# Redesigning a minibinder against a DUF559 domain-containing protein from Nitrospirales

Target sequence: MTGPEKQLWLKLRARQFQGLKFRRQHGIGPYIVDFYCPERLLVLEIDGDSHADAEHILKDQERDHYLHSLGLHVVRYQNHDVMQNLDGVLEDLLNHIAAGSPSNRTQEDSTSPSPSLRRRGKES

Starting minibinder sequence: MIELLIELIRIVQAIIDALEDIYDYVFAEKERLAAEGGGGKEERRRAEAILAFLEKQLQKFFKIQKFLAKELWRELRRERRRKKKKKKKKQ

All structures and outcomes described here came from computation, and none was measured in an experiment.

## E55Q and F62L

The first variant changed two residues on the binder's second helix: E55 formed a salt bridge with target R24, and F62 packed against target R24 and Q25. The modelled interface deteriorated sharply.

Q55 only grazed R24, and L62 only grazed Q25. Losing a charge and a broad aromatic face beside the same target loop probably left it poorly held. The starting design remained the running best.

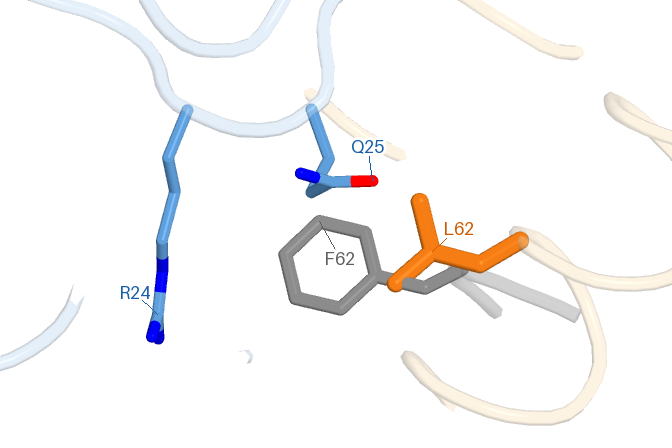
F62L beside target R24 and Q25, with the old side chain gray, the new one orange and target residues blue. Throughout, dashed lines are the polar contacts of just the one model drawn; the text follows the consensus of the predictions, so the two can differ.

## E55A and Q65M

E55A removed the acid paired with target R24. Q65, further along the second helix, hydrogen-bonded to the backbone of target Q25 and G27 and lay against I32. Together the replacements were predicted to impair binding severely.

The model found no reliable pose, so there were no new contacts to interpret. Alanine cannot form a salt bridge, and methionine lacks glutamine's hydrogen-bonding amide; either loss could have mattered.

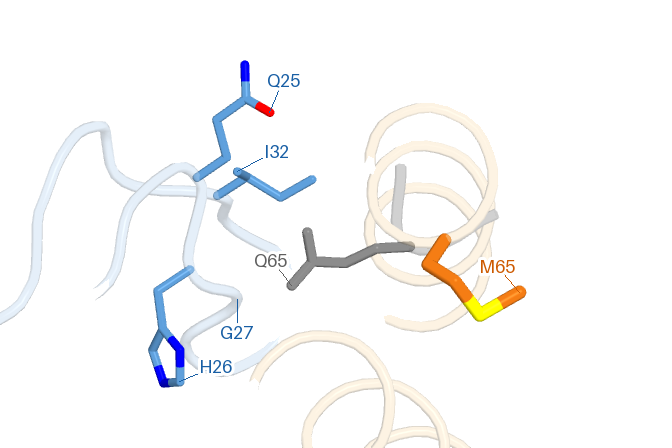
Q65M, with the variant laid onto the earlier design's pose, near target Q25, H26, G27 and I32.

## F62L and Q65H

This variant altered binder F62, which rested on target R24 and Q25, and Q65, which bonded to the adjoining backbone. Predicted binding fell far below that of the running best.

L62 kept its packing this time. H65 still touched target I32 but made no backbone hydrogen bonds, and binder W73 and L76 came away from target P30. The rigid imidazole may have been unable to place its polar atoms where the flexible glutamine did, although the leucine could share the blame.

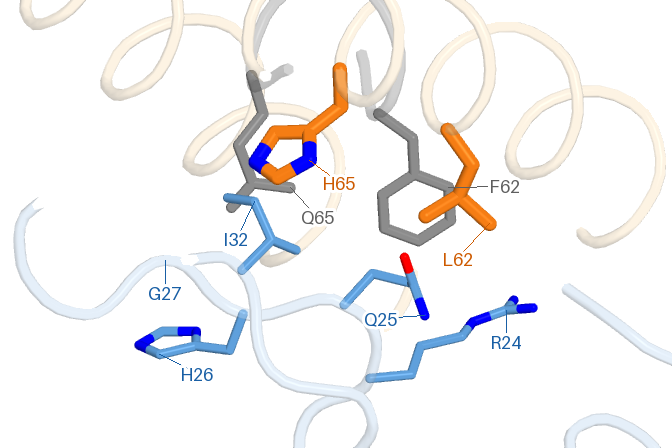
Q65H and F62L with target R24, Q25, H26, G27 and I32.

## E20D and L72I

E20, on the binder's first helix, formed salt bridges with target R13 and R24, while L72, on the second, covered target G29 and P30. These chemically conservative replacements brought a large deterioration in the modelled interface.

D20 retained the salt bridges. I72 touched P30 but not G29, and binder Q65 lost its bond to the target's G27 backbone. Those small differences did not explain so large a drop.

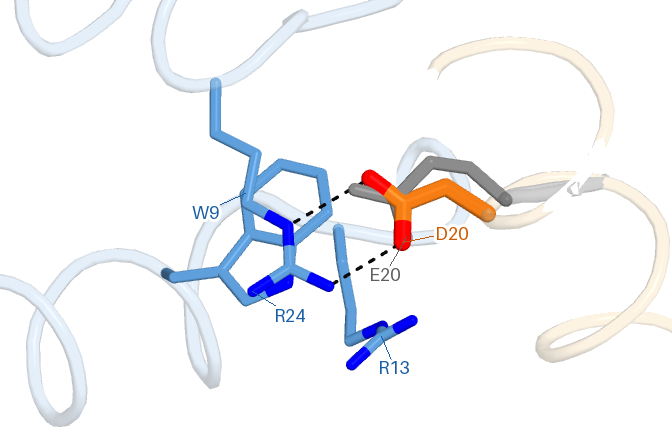
E20D among target W9, R13 and R24.

## E20K and F62L

Here the charge of binder E20, the partner of target R13 and R24, was reversed, and leucine replaced the F62 ring that lay on R24 and Q25. The pair was predicted to impair binding greatly.

No dependable pose emerged. A lysine facing these arginines would be expected to repel them, but F62L had already appeared in poor variants, so charge reversal was not necessarily the whole cause.

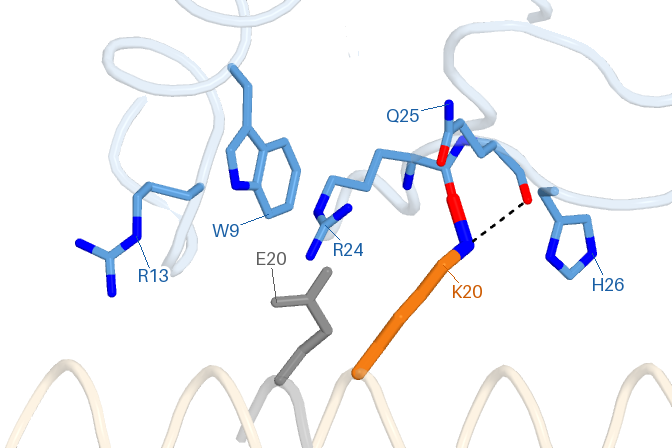
E20K near target W9, R13, R24, Q25 and H26.

## I22R and W73Y

I22, on the binder's first helix, had no stable contact with the target, and W73, on the second, packed against target P30. The modelled interface improved.

R22 likewise made no lasting contact. Y73 kept P30, added packing against target Y31 and K59, and hydrogen-bonded to target E62. Tyrosine seemed to suit this spot by offering a ring for the proline and a hydroxyl for the nearby acid. That made it the likelier contributor, though it was not tested alone. Both replacements were carried forward in the new running best.

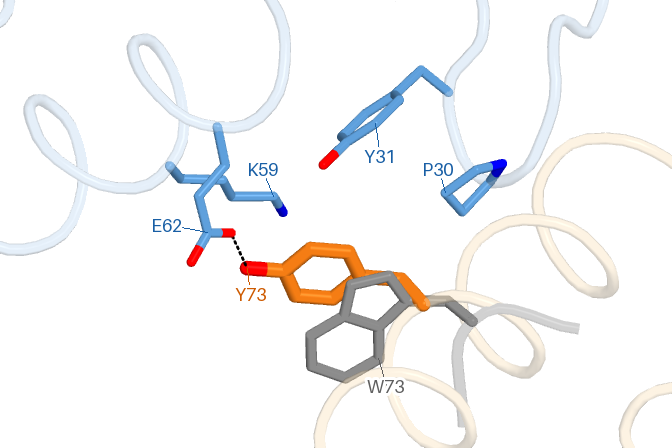
W73Y with target P30, Y31, K59 and E62.

## E55K and F62L

Lysine replaced binder E55, the salt-bridge partner of target R24, and leucine again replaced F62, which packed on R24 and Q25. This variant was predicted to impair binding relative to the new running best.

The binder shifted on the target. K55 made no persistent contact, L62 merely brushed Q25, and binder E20 traded target R24 for R23. The likely problem was that R24 had lost its acidic and aromatic partners together.

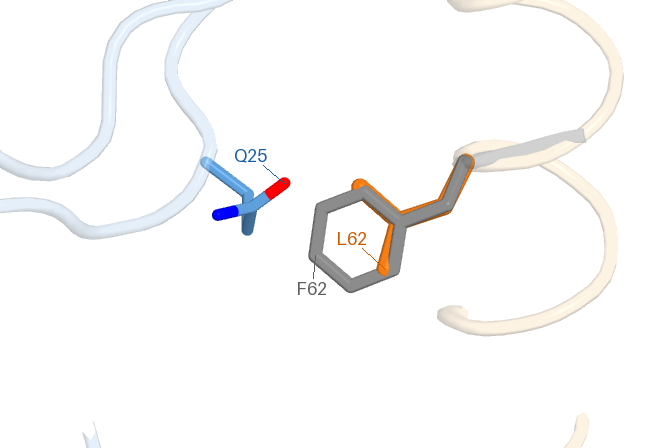
F62L near target Q25, with the old binder laid onto the new pose.

## E20Y and E55Q

Both acids paired with target R24 were replaced: binder E20, which also reached target R13, and E55. A steep decline in the modelled interface followed.

Y20 packed against target W9, R23 and R24 and bonded to the R24 backbone, but Q55 scarcely reached R24. Binder Y23 and D24 also lost their hold on target R13. The added packing apparently could not make up for leaving these arginines without their acidic partners.

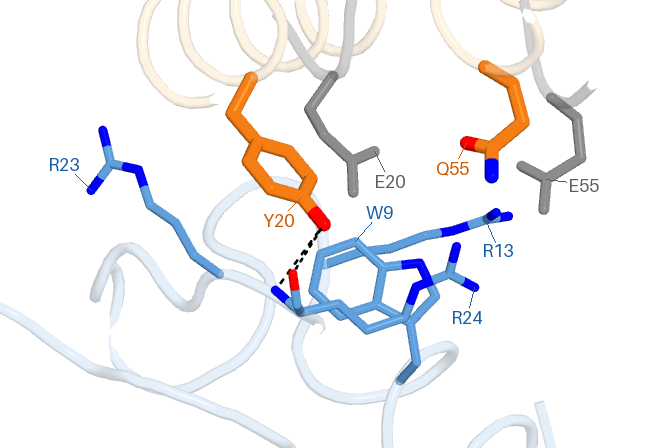
E20Y and E55Q with target W9, R13, R23 and R24.

## E55V and F62N

Valine took the place of binder E55, which paired with target R24, and asparagine that of F62, which covered R24 and Q25. The modelled interface came out much worse.

V55 had no stable partner and N62 hardly touched Q25. Valine offers no charge and asparagine little nonpolar surface, and both are less at home in a helix than the residues they replaced, so packing, electrostatics and helix stability may all have suffered.

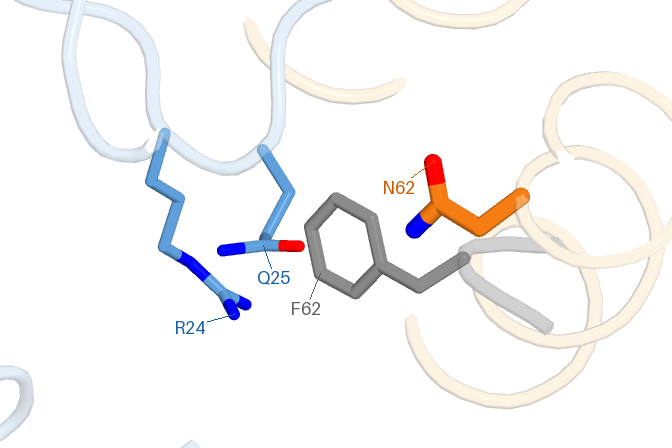
F62N beside target R24 and Q25.

## F62M and L76F

Binder F62 lay on target R24 and Q25, and L76, further along the same helix, on target P30. With methionine and phenylalanine in their places, the modelled interface deteriorated.

M62 held R24 but not Q25, while F76 still packed on P30 and found no additional partner. A flexible methionine may have been a poor substitute for a flat ring, with the extra bulk at 76 offering no compensation.

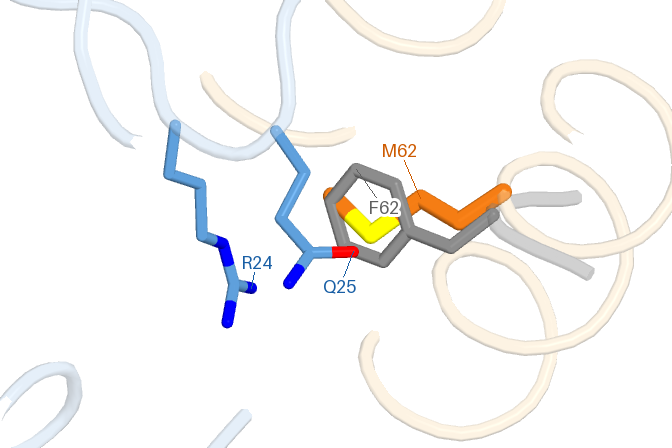
F62M beside target R24 and Q25.

## Q13R and D21I

On the binder's first helix, Q13 packed against target G27 and bonded to its backbone, and D21 formed a salt bridge with target K21. Predicted binding was essentially unchanged.

The binder's new R13 bonded to the target's Q25 backbone and both packed against and bonded to H26. I21 made no lasting contact. Either the new contacts offset the lost ones or neither position was very demanding. The running best stayed as it was.

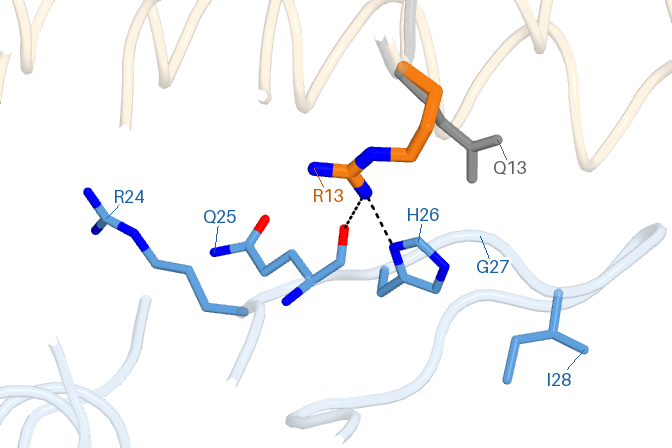
Q13R with target R24, Q25, H26, G27 and I28.

## L72F and L76I

In the running best, binder L72 and L76 both rested on target P30. Replacing them was predicted to impair binding.

Both new residues kept the proline contact, and F72 also reached target G29, while binder Q65 lost its bond to the G27 backbone. The contacts gave no clear explanation, though an aromatic ring and a β-branched side chain may have fitted this exposed loop less comfortably than the leucines.

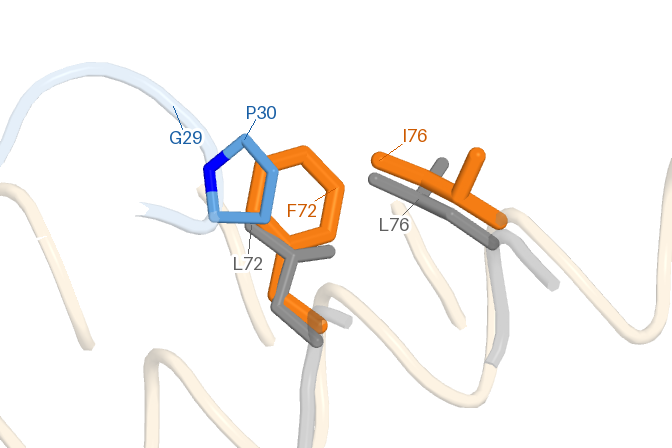
L72F and L76I against target G29 and P30.

## E20Q and Y23D

Binder E20 formed salt bridges with target R13 and R24, and Y23, a helical turn away, packed against R13. The two replacements were predicted to improve binding.

Q20 gave up the salt bridges and hydrogen-bonded to the R24 backbone. D23 paired with R13, which binder D24 released. Binder Q13 gained contacts with target H26, and D17 a backbone hydrogen bond with target R23. Q65 lost its bond to G27 here too, so that loss alone was unlikely to explain the earlier declines.

Unlike the E20Y and E55Q variant, this one left both R13 and R24 with an acidic partner, at binder positions 23 and 55. The benefit may therefore have depended on the combination. Both replacements entered the running best.

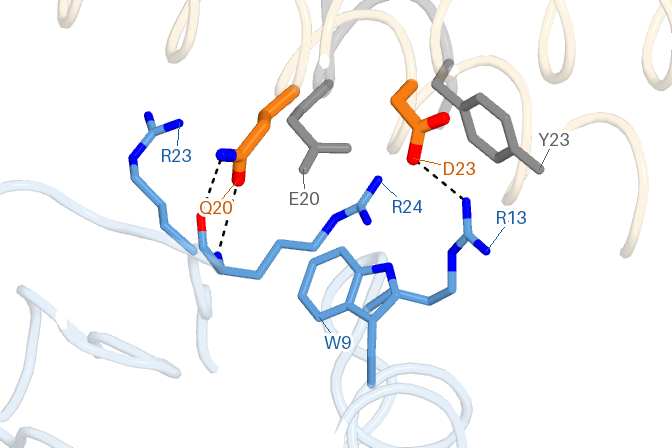
E20Q and Y23D with target W9, R13, R23 and R24.

## Q65L and L76A

Binder Q65 now bonded to the target's Q25 backbone and packed on I32, while L76 lay against target P30. The modelled interface deteriorated drastically.

Neither L65 nor A76 kept a stable contact, and the pose moved: binder F62 left target R24 and Q25 for G27, and A69 came off I32. Removing a polar anchor and shortening a hydrophobic contact probably let the second helix slip.

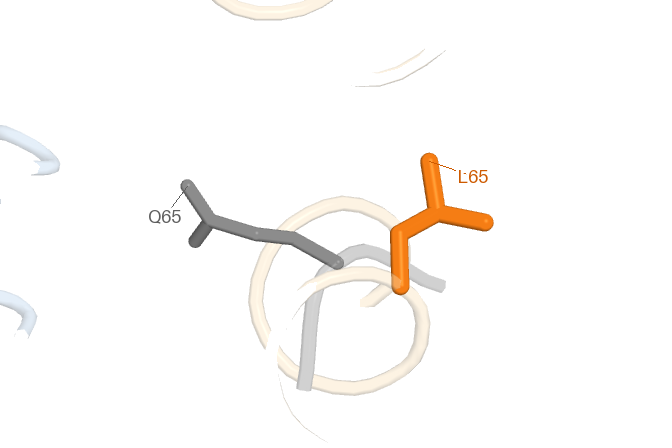
Q65L, with the old binder laid onto the new pose and no target residue close enough to be drawn.

## E36M and R77Q

Neither E36, on the binder's first helix, nor R77, on the second, touched the target consistently. Replacing them made no appreciable difference to predicted binding.

M36 remained without a partner, and Q77 hydrogen-bonded to target E62. That acid was already engaged by binder Y73 and R80, so another bond may have added little. Neither replacement was kept.

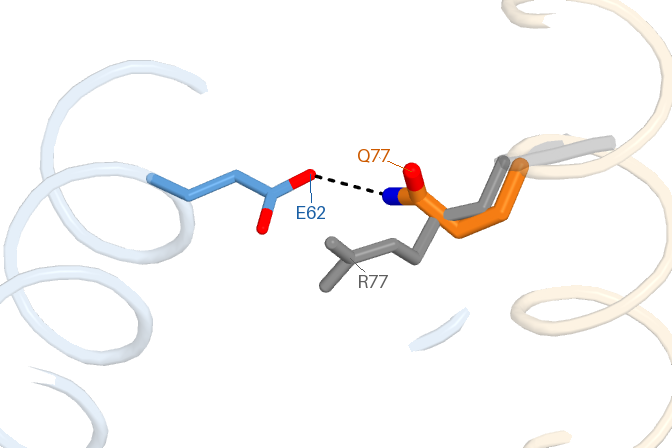
R77Q beside target E62.

## L58V and F62M

Binder L58 made only glancing contact with target R24, and F62, a turn along the helix, packed on R24 and Q25. This pair was predicted to impair binding.

V58 still grazed R24 and M62 retained the packing, but binder Q65 lost target Q25 and I32, and F27 lost target A14. The smaller valine and more flexible methionine may have disturbed the seating of the helices despite preserving their own contacts.

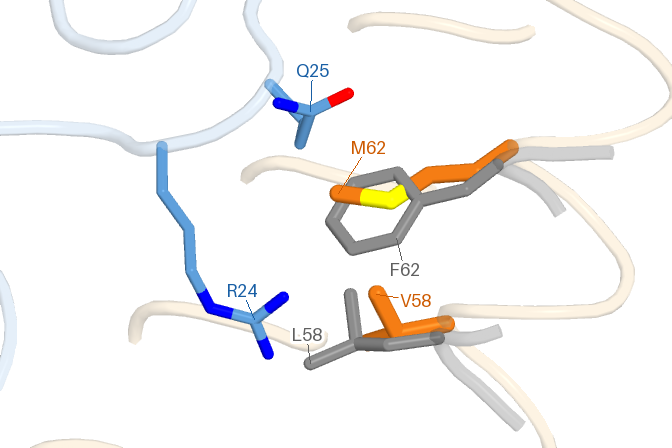
F62M and L58V with target R24 and Q25.

## The final design and what the target wants

The best design overall carried E20Q, I22R, Y23D and W73Y. It had a confidently modelled interface and was predicted to bind better than the starting design.

Final sequence: MIELLIELIRIVQAIIDALQDRDDYVFAEKERLAAEGGGGKEERRRAEAILAFLEKQLQKFFKIQKFLAKELYRELRRERRRKKKKKKKKQ

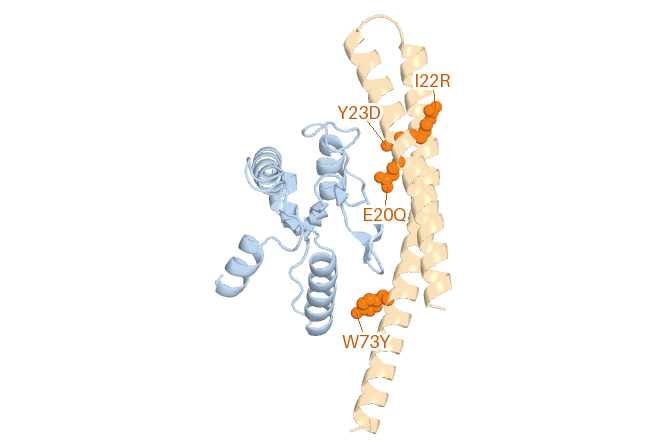
The whole final complex, with the target pale blue, the binder pale orange and side chains that differ from the start shown as orange spheres.

The predictions favored a first helix presenting acids to the target's basic loop residues: binder D17 to R23, D21 to K21 and R23, D23 to R13, and D24 to K21. Of these, D21 could be replaced without net cost, at least alongside Q13R. Neutral amides at binder positions 13 and 20 bonded to the target backbone, and F27 covered target R13 and A14.

On the second helix, they favored glutamate at 55 for target R24, phenylalanine at 62 against R24 and Q25, and glutamine at 65 for the Q25 backbone and I32. Further along, binder K66 and A69 met target I32, the leucines at 72 and 76 rested on P30, and tyrosine at 73 combined packing with a hydrogen bond to target E62, which also paired with binder R80.

The predictions argued against placing lysine opposite the target's arginines, stripping those arginines of acidic partners, or exchanging the ring at 62, the amide at 65 or the leucines at 72 and 76, even for similar side chains. Because every variant carried two replacements, these preferences remained inferences from pairs.